Nanobody mutations at a hydrophobic patch of lipid-A-disaccharide synthase

The target was lipid-A-disaccharide synthase from Acetobacteraceae, an enzyme of lipid A biosynthesis, and the sequence used may represent just one domain.

Target sequence: MQRVFYERKMVENTPQPLIWILAGEASGDVLGARLMHAIRAQNPTIRFAGVGGPRMEEEGLQSLFPMRDLAVMGLVEILPRIRALSARLDQAVTHIKAVKPDLVVTIDSPGFTLRLLRRIAGLGVLRVHYVAPKYGRGGNSG

Starting nanobody: DVQLQASGGGSVQAGGSLRLSCVASQNISGWFSMGWYRQVPGSQRERVALILSPLIGYAGSVEGRFTISRDNAKNSIYLQMNNLKPEDSAVYYCRAGKYRLYWGQGTQVTVSS

Structure prediction before any mutation:
């Protein structure tokens, strides 16, 4: 009796996977949306959280903050952007700690995404950095 | 019901290798989620490696040392563990399925310094 109940309770109480996904620019938003769509086609119970643009929001993502806040605007705005980027990095790390995702996916934008991946390395979350095929070759063709 | 049989644990010296296997009682070719977890007595079960097709992710503490893989022909999920450290000692569990996820029985890994 108790062992049968324990096995059923374990299986039935297993939470659905949560993917925390981040794109930092428009090209990553397109790739992220395609990825979300393909994953949901395989398993519609998958949950998403994170940061994305209009394309990822069309797939159902409620972005933690506007993806535009991660954009590099050029040298004229570097100093105020450093403080804003640091605040958004802290916000992302805090949210990842709170929701405890099964997997963190970062797409393109190596500056912000590498800082994020470094900050979460000790938190026991699983990590993957997803790059477009032209970036996924590491720029090493020779 | 789906049954997952985990095996391949054992005792090794630090720097050694082990390969864990998880054999399913059913065809796994349509499965979406496949992963390995570990637990030290008195602690919560922690994530080690996960396939959420096509994504593969690892805990930072094992990245570069552990590799998760699947072999659909053998209905098997593997964890190759290289350069093992004493802190990798734990009971390891596989967890997998298409929508509903099932747990395998644990297999003990003990790494001595």
């Amino acid at each position: 009796m108790q062992r049968v109940f324990y096995e059923r309770k374990m299986v039935e109480n297993t939470p659905q996977p949560l993917i925390w996904i981040l794109a930092g620019e428009a090209s990553g938003d397109v790739l992220g949306a395609r990825l979300m769509h393909a994953i949901r086609a395989q398993n519609p119970t998958i949950r998403f959280a994170g940061v994305g643009g209009p394309r990822m929001e069309e797939e159902g993502l409620q972005s933690l903050f506007p993806m535009r806040d991660l954009a590099v605007m050029g040298l004229v705005e570097i100093l105020p952007r450093i403080r804003a980027l640091s605040a958004r990095l802290d916000q992302a790390v805090t949210h990842i700690k709170a929701v405890k995702p099964d997997l963190v996916v970062t797409i393109d934008s190596p500056g912000f995404t590498l800082r994020l991946l470094r900050r979460i390395a000790g938190l026991g979350v699983l990590r993957v950095h997803y790059v477009a095929p032209k970036y996924g070759r590491g720029g090493n063709s020779g | 019901d789906v049954q997952l049989q985990a095996s391949g644990g054992g005792s090794v010296q630090a720097g050694g290798s082990l390969r864990l296997s998880c054999v399913a009682s059913q065809n796994i070719s349509g499965w979406f989620s496949m992963g390995w977890y570990r637990q030290v007595p008195g602690s919560q079960r922690e994530r080690v490696a996960l396939i959420l097709s096509p994504l593969i992710g690892y805990a930072g503490s094992v990245e570069g040392r552990f590799t998760i893989s699947r072999d659909n022909a053998k209905n098997s999920i593997y964890l190759q563990m290289n350069n093992l450290k004493p802190e990798d000692s734990a009971v390891y569990y596989c967890r997998a399925g298409k929508y509903r996820l099932y747990w395998g029985q644990g297999t003990q890994v003990t790494v001595s310094s």

The site comprised a helix bearing Leu35, Ile39 and Gln42, strands bearing Ile19, Leu103 and Arg127, and loops including Pro17, Asn43, Ile46 and Asp102. The nanobody initially covered it with Phe32 from CDR1 and several CDR2 residues, while its framework residues Arg47 and Glu63 formed salt bridges to the target's Asp102 and Arg127. Numbering is sequential along each chain and follows no antibody scheme.

All structures and binding outcomes here were computed, and none was measured. Each mutant was compared with the parent, meaning the best design up to that point.

L101Y, in CDR3, was expected to enhance affinity. Leucine had made no steady contact, whereas tyrosine packed against the target's Thr14 and Pro17 and hydrogen-bonded to Gln16. Its longer, polar-tipped side chain probably helped by reaching this loop. The binder's Lys98 also gained a hydrogen bond to the target's Gln42 backbone, and Tyr99 met the target's Thr45. This mutant became the parent.

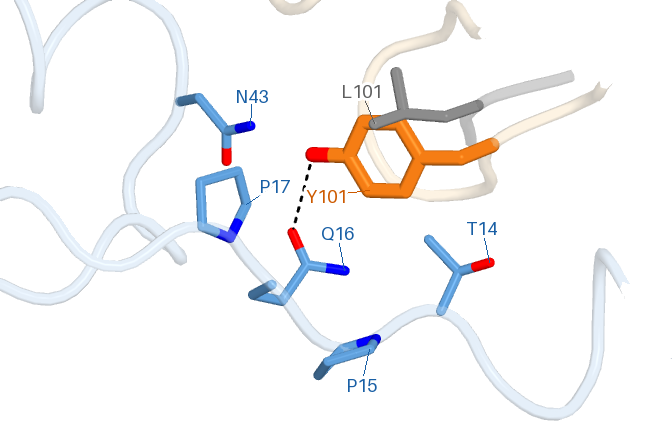
L101Y near the target's Thr14, Gln16 and Pro17, with the old side chain gray, the new one orange and target residues blue. Dashes in these pictures mark polar contacts in a single prediction; the description keeps to bonds found in a majority of the models.

L50S, in CDR2, left predicted binding about the same. Leucine had rested on the target's Asp102 and Leu126, while serine only grazed Leu126, suggesting that this packing contributed little. The parent was retained.

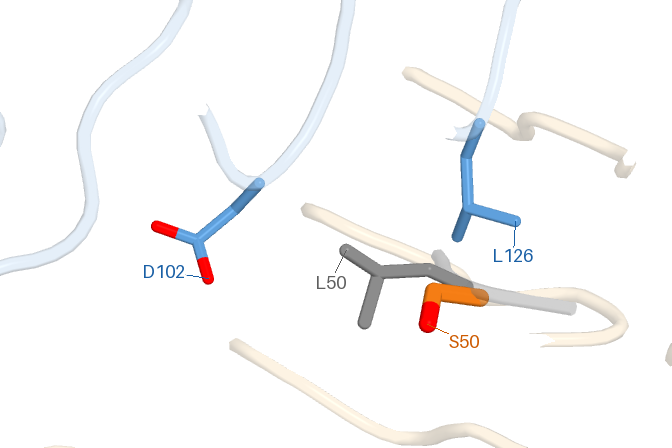
L50S beside the target's Asp102 and Leu126.

With P54Q, also in CDR2, predicted binding was stronger. Both residues packed on the target's Leu35, but the neighboring binder residue Ser53 now touched the target's Ile39 and bonded to Gln42 through its side chain instead of its backbone. Removing proline's rigid ring may have let the loop settle better against the helix. The mutation was carried forward.

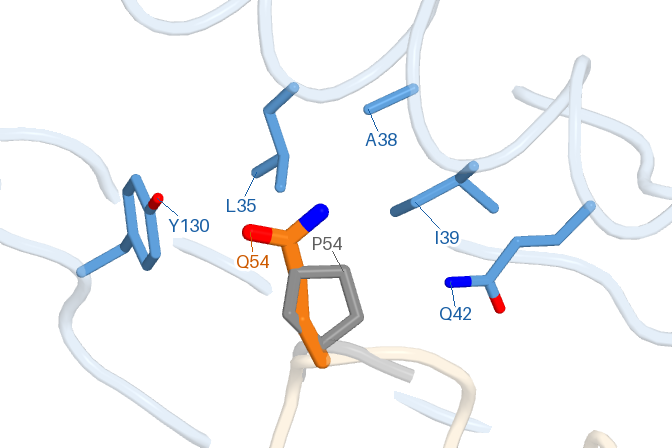
P54Q with the target's Leu35, Ala38, Ile39 and Gln42.

S53I was predicted to be tolerated, with no gain, and was not kept. Isoleucine traded serine's Ile39 contact and Gln42 hydrogen bond for packing on the target's Gln42 and Ile46. The binder's Leu50 and Leu52 gained hydrophobic contacts while Phe32 lost some, so the changes may have cancelled.

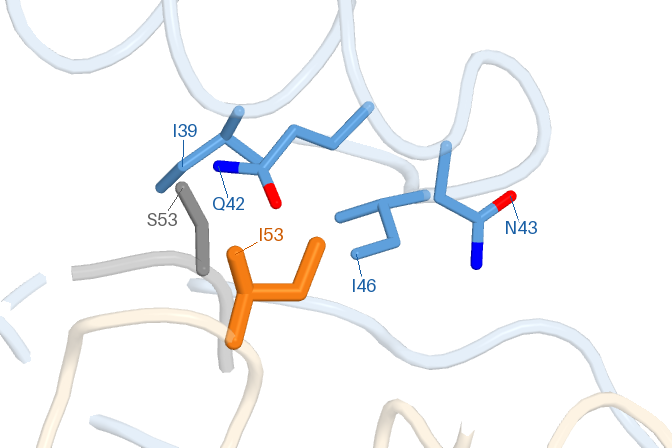
S53I among the target's Ile39, Gln42, Asn43 and Ile46.

L52Y, in CDR2, ranked far lower than the parent. Tyrosine preserved leucine's contacts with the target's Pro17, Ile19 and Leu103 and added Ile46, but the binder's Leu50, Ser53 and Leu55 each lost a contact. The ring seemed to fit this hydrophobic spot poorly, disturbing the surrounding loop.

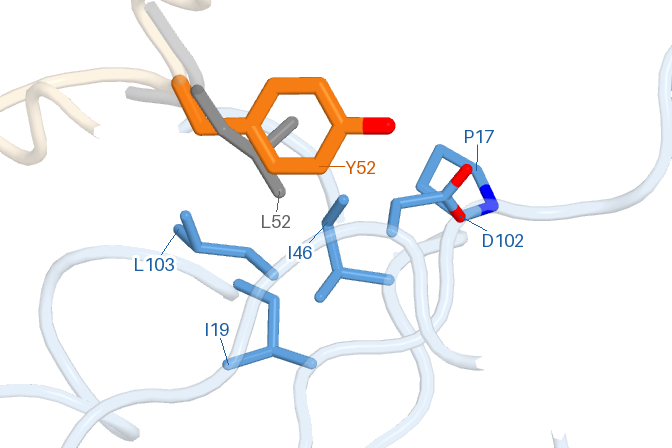
L52Y with the target's Pro17, Ile19, Ile46 and Leu103.

R100N made no appreciable difference in silico and was set aside. Neither side chain at this CDR3 position touched the target steadily, consistent with its charge mattering little.

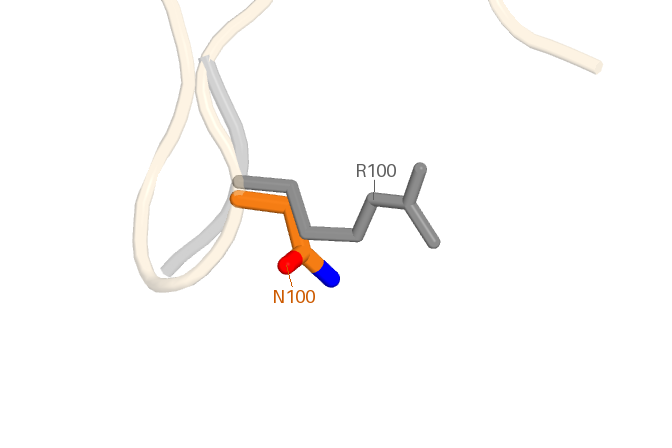
R100N, with no target residue near enough to draw.

L52K was predicted to be severely damaging. The model could not place this mutant reliably, so its contacts could not be read. Leucine had sat against the target's Pro17, Ile19 and Leu103, where burying a charge would plausibly be costly.

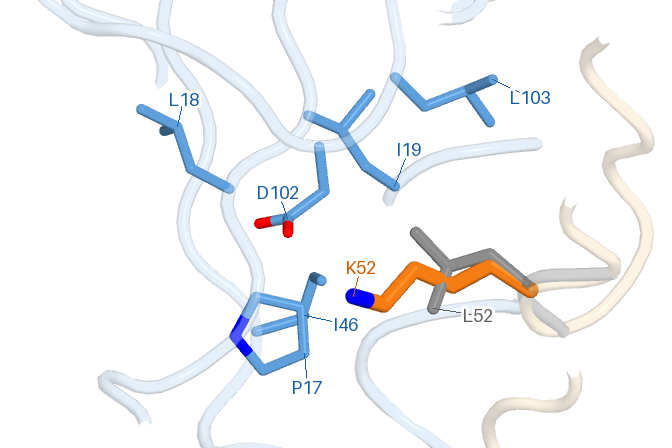
L52K laid onto the parent's pose, near the target's Pro17, Ile19 and Leu103.

I56Y ranked level with the parent, which stayed in place. Isoleucine in this CDR2 position had only brushed the target's Val128, and tyrosine merely brushed Arg127 and Val128. The larger side chain apparently found little to hold.

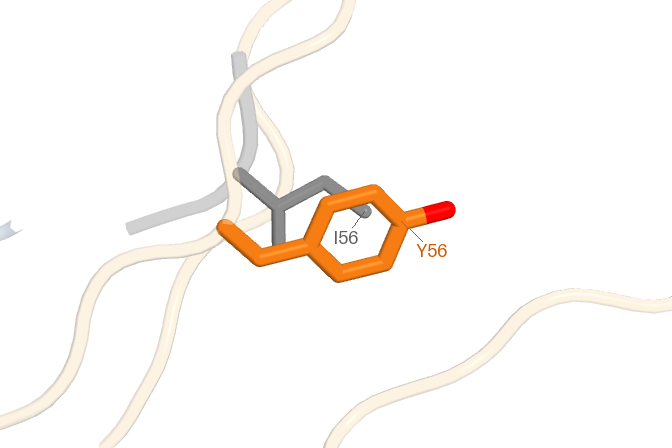
I56Y, with no target residue close enough to show.

For L52F, predicted binding was much weaker. Like tyrosine, phenylalanine added the target's Ile46 to leucine's contacts, but the binder's Phe32 and Ser53 lost the target's Ile39, and Leu50 lost Asp102. With no hydroxyl involved, ring size or shape was the likelier problem, and hydrophobicity alone appeared insufficient.

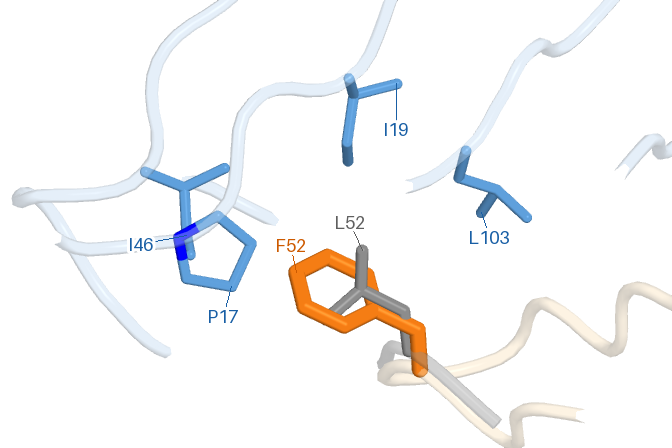
L52F with the target's Pro17, Ile19, Ile46 and Leu103.

S33L, in CDR1, outperformed the parent in silico. Serine had had no steady partner, whereas leucine packed on the target's Pro17, a nonpolar ring suited to an aliphatic neighbor. That contact apparently outweighed two losses: the binder's Leu52 left Pro17, and Lys98 gave up its bond to the target's Gln42. This mutant became the parent.

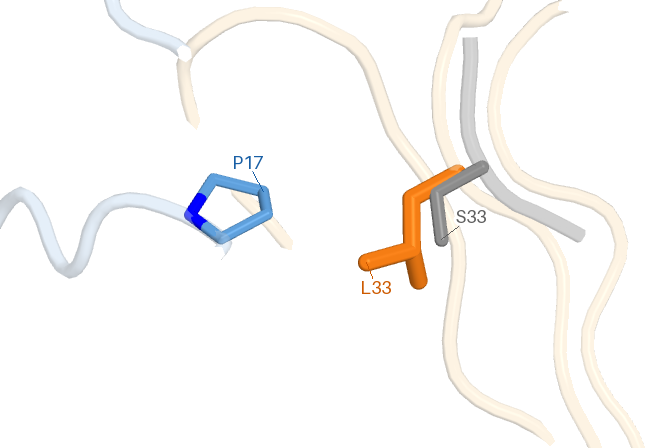
S33L next to the target's Pro17.

F32W, also in CDR1, was expected to reduce affinity sharply. Phenylalanine had spanned the target's Pro17, Ile39, Gln42, Asn43 and Ile46. Tryptophan lost Ile39 and Gln42, and the binder's Leu55 lost the target's Tyr130, although Leu52 gained contacts. The larger ring probably could not seat against the helix.

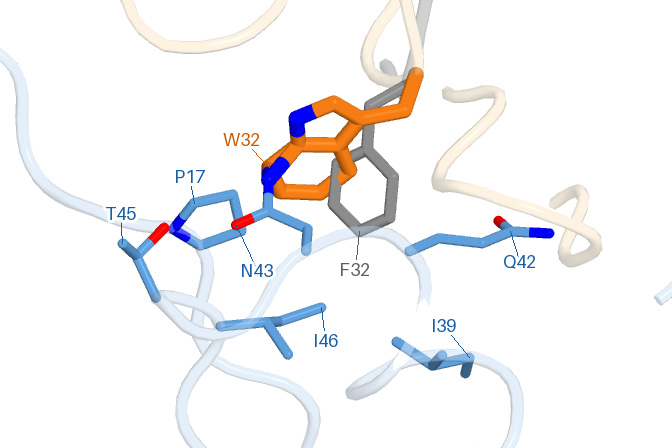
F32W among the target's Pro17, Ile39, Gln42, Asn43 and Ile46.

Q54P, a reversion, ranked lower. Proline touched the target's Ile39 as well as Leu35, but the binder's Ser53 lost Ile39 and returned to a backbone hydrogen bond with Gln42. This supported the inference that glutamine helped through the placement of its neighbor.

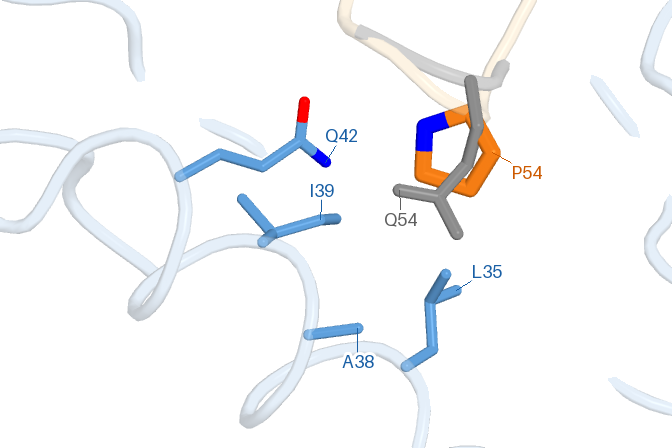
Q54P beside the target's Leu35, Ala38, Ile39 and Gln42.

Y58P, in CDR2, underperformed by a wide margin in silico. Tyr58 had made a backbone-to-backbone hydrogen bond with the target's Arg127, whereas proline scarcely reached Val128. The pose shifted, with the binder's Leu55 leaving the target's Leu35 and Leu103 for Ala38 and Gln42. Proline lacks an amide hydrogen and restricts the backbone, either of which could have broken the pairing with the strand.

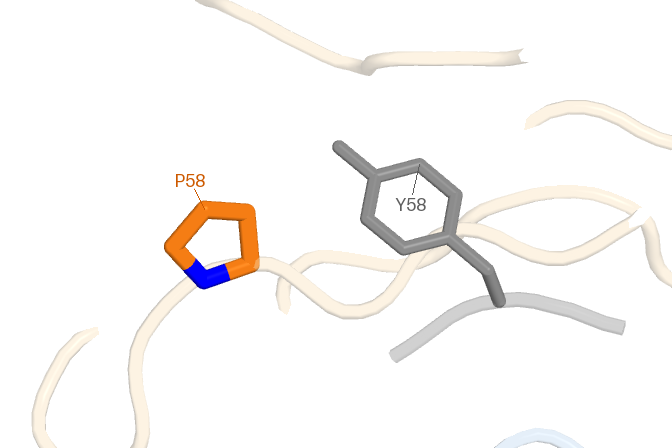
Y58P, with the old binder laid onto the new pose and no target residue near enough to draw.

K98N, in CDR3, left expected affinity essentially unchanged and was not adopted. Lysine had bonded to the target's Asn43 through its backbone, and asparagine also hydrogen-bonded to Asn43, so one polar link seemingly replaced another.

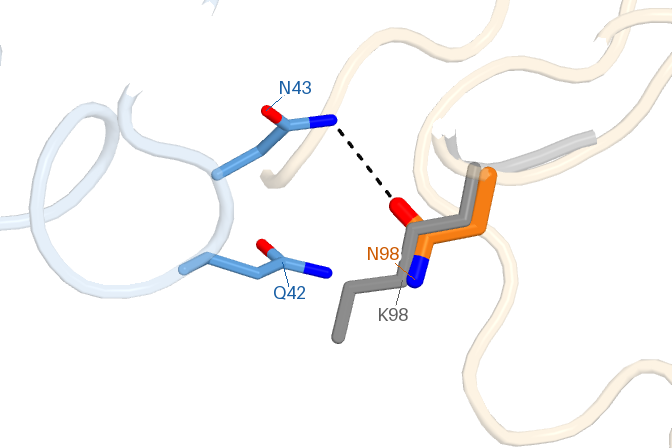
K98N near the target's Gln42 and Asn43.

Predicted binding was weaker with S53E. Glutamate packed on the target's Gln42 but lost serine's hydrogen bond to it and the contact with Ile39. The binder's Tyr101 gained a bond to the target's Asn43. Since isoleucine had been tolerated with the same losses at position 53, the cause may have been charge near hydrophobic residues, or too little compensating packing.

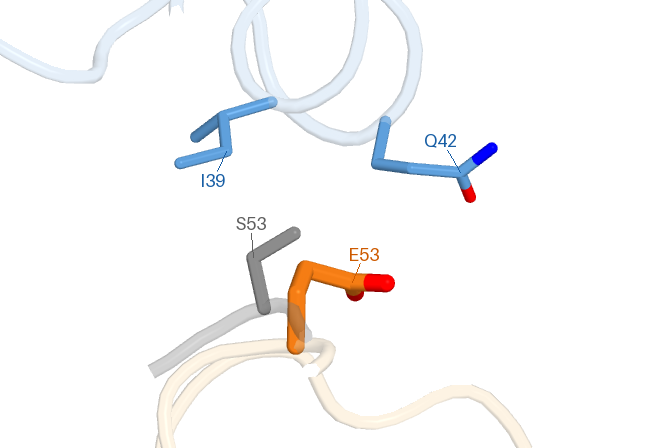
S53E beside the target's Ile39 and Gln42.

L55F, in CDR2, was expected to reduce affinity. Phenylalanine kept leucine's contacts with the target's Leu35, Ile39, Leu103 and Tyr130 and added Val105 and Val128. However, the binder's Gln54 lost the target's Leu35, and Tyr99 lost Thr45. The ring may have crowded a pocket that leucine already filled well.

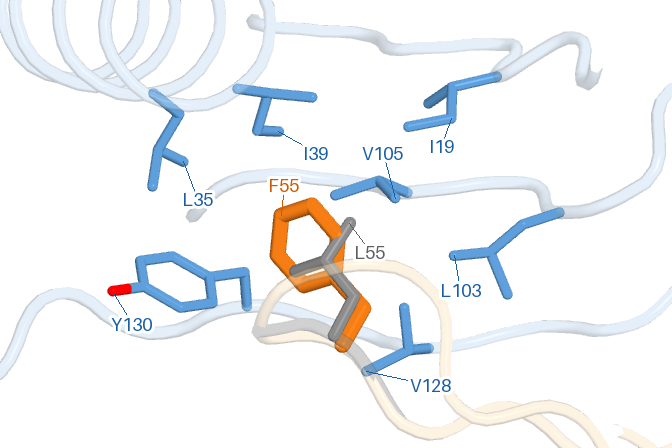
L55F among the target's Leu35, Ile39, Leu103, Val105, Val128 and Tyr130.

L52Y, now on the parent carrying Leu33, ranked far lower. Where leucine had packed on the target's Ile19 and Leu103, tyrosine met Pro17, Asp102 and Leu103. The binder's Leu33 lost Pro17 and Ser53 lost Ile39, again suggesting that a ring here displaced its neighbors.

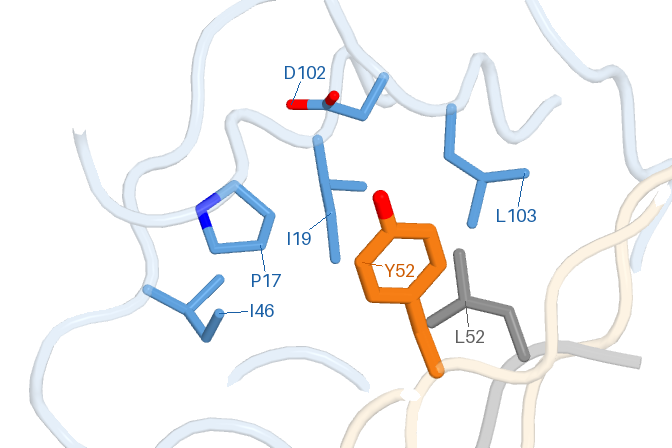
L52Y with the target's Pro17, Ile19, Asp102 and Leu103.

The best design combined L101Y, P54Q and S33L. It ranked far higher than the starting nanobody, and its interface was predicted with confidence.

Final nanobody: DVQLQASGGGSVQAGGSLRLSCVASQNISGWFLMGWYRQVPGSQRERVALILSQLIGYAGSVEGRFTISRDNAKNSIYLQMNNLKPEDSAVYYCRAGKYRYYWGQGTQVTVSS

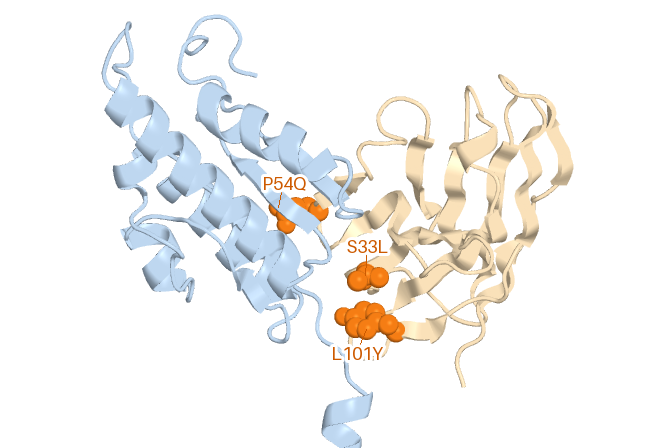
The final complex, with the target pale blue, the binder pale orange and side chains that differ from the start as orange spheres.

Overall, the predictions favored a closely fitted hydrophobic core: the binder's Phe32 against the target's Ile39 and Ile46, Leu52 against Ile19 and Leu103, and Leu55 against Leu35, Ile39, Leu103 and Tyr130. Around it, they favored binder residues Leu33 and Tyr101 reaching the target's Pro17, glutamine over proline at 54, an uncharged residue at 53, and a backbone at 58 able to pair with the target's Arg127. The framework salt bridges were present in the final design but untested, and binder positions 50, 56, 98 and 100 each accepted the one substitution tried. The predictions argued against larger side chains at 32, 52 and 55, even when these touched more target residues, and against lysine at 52, glutamate at 53 and proline at 58.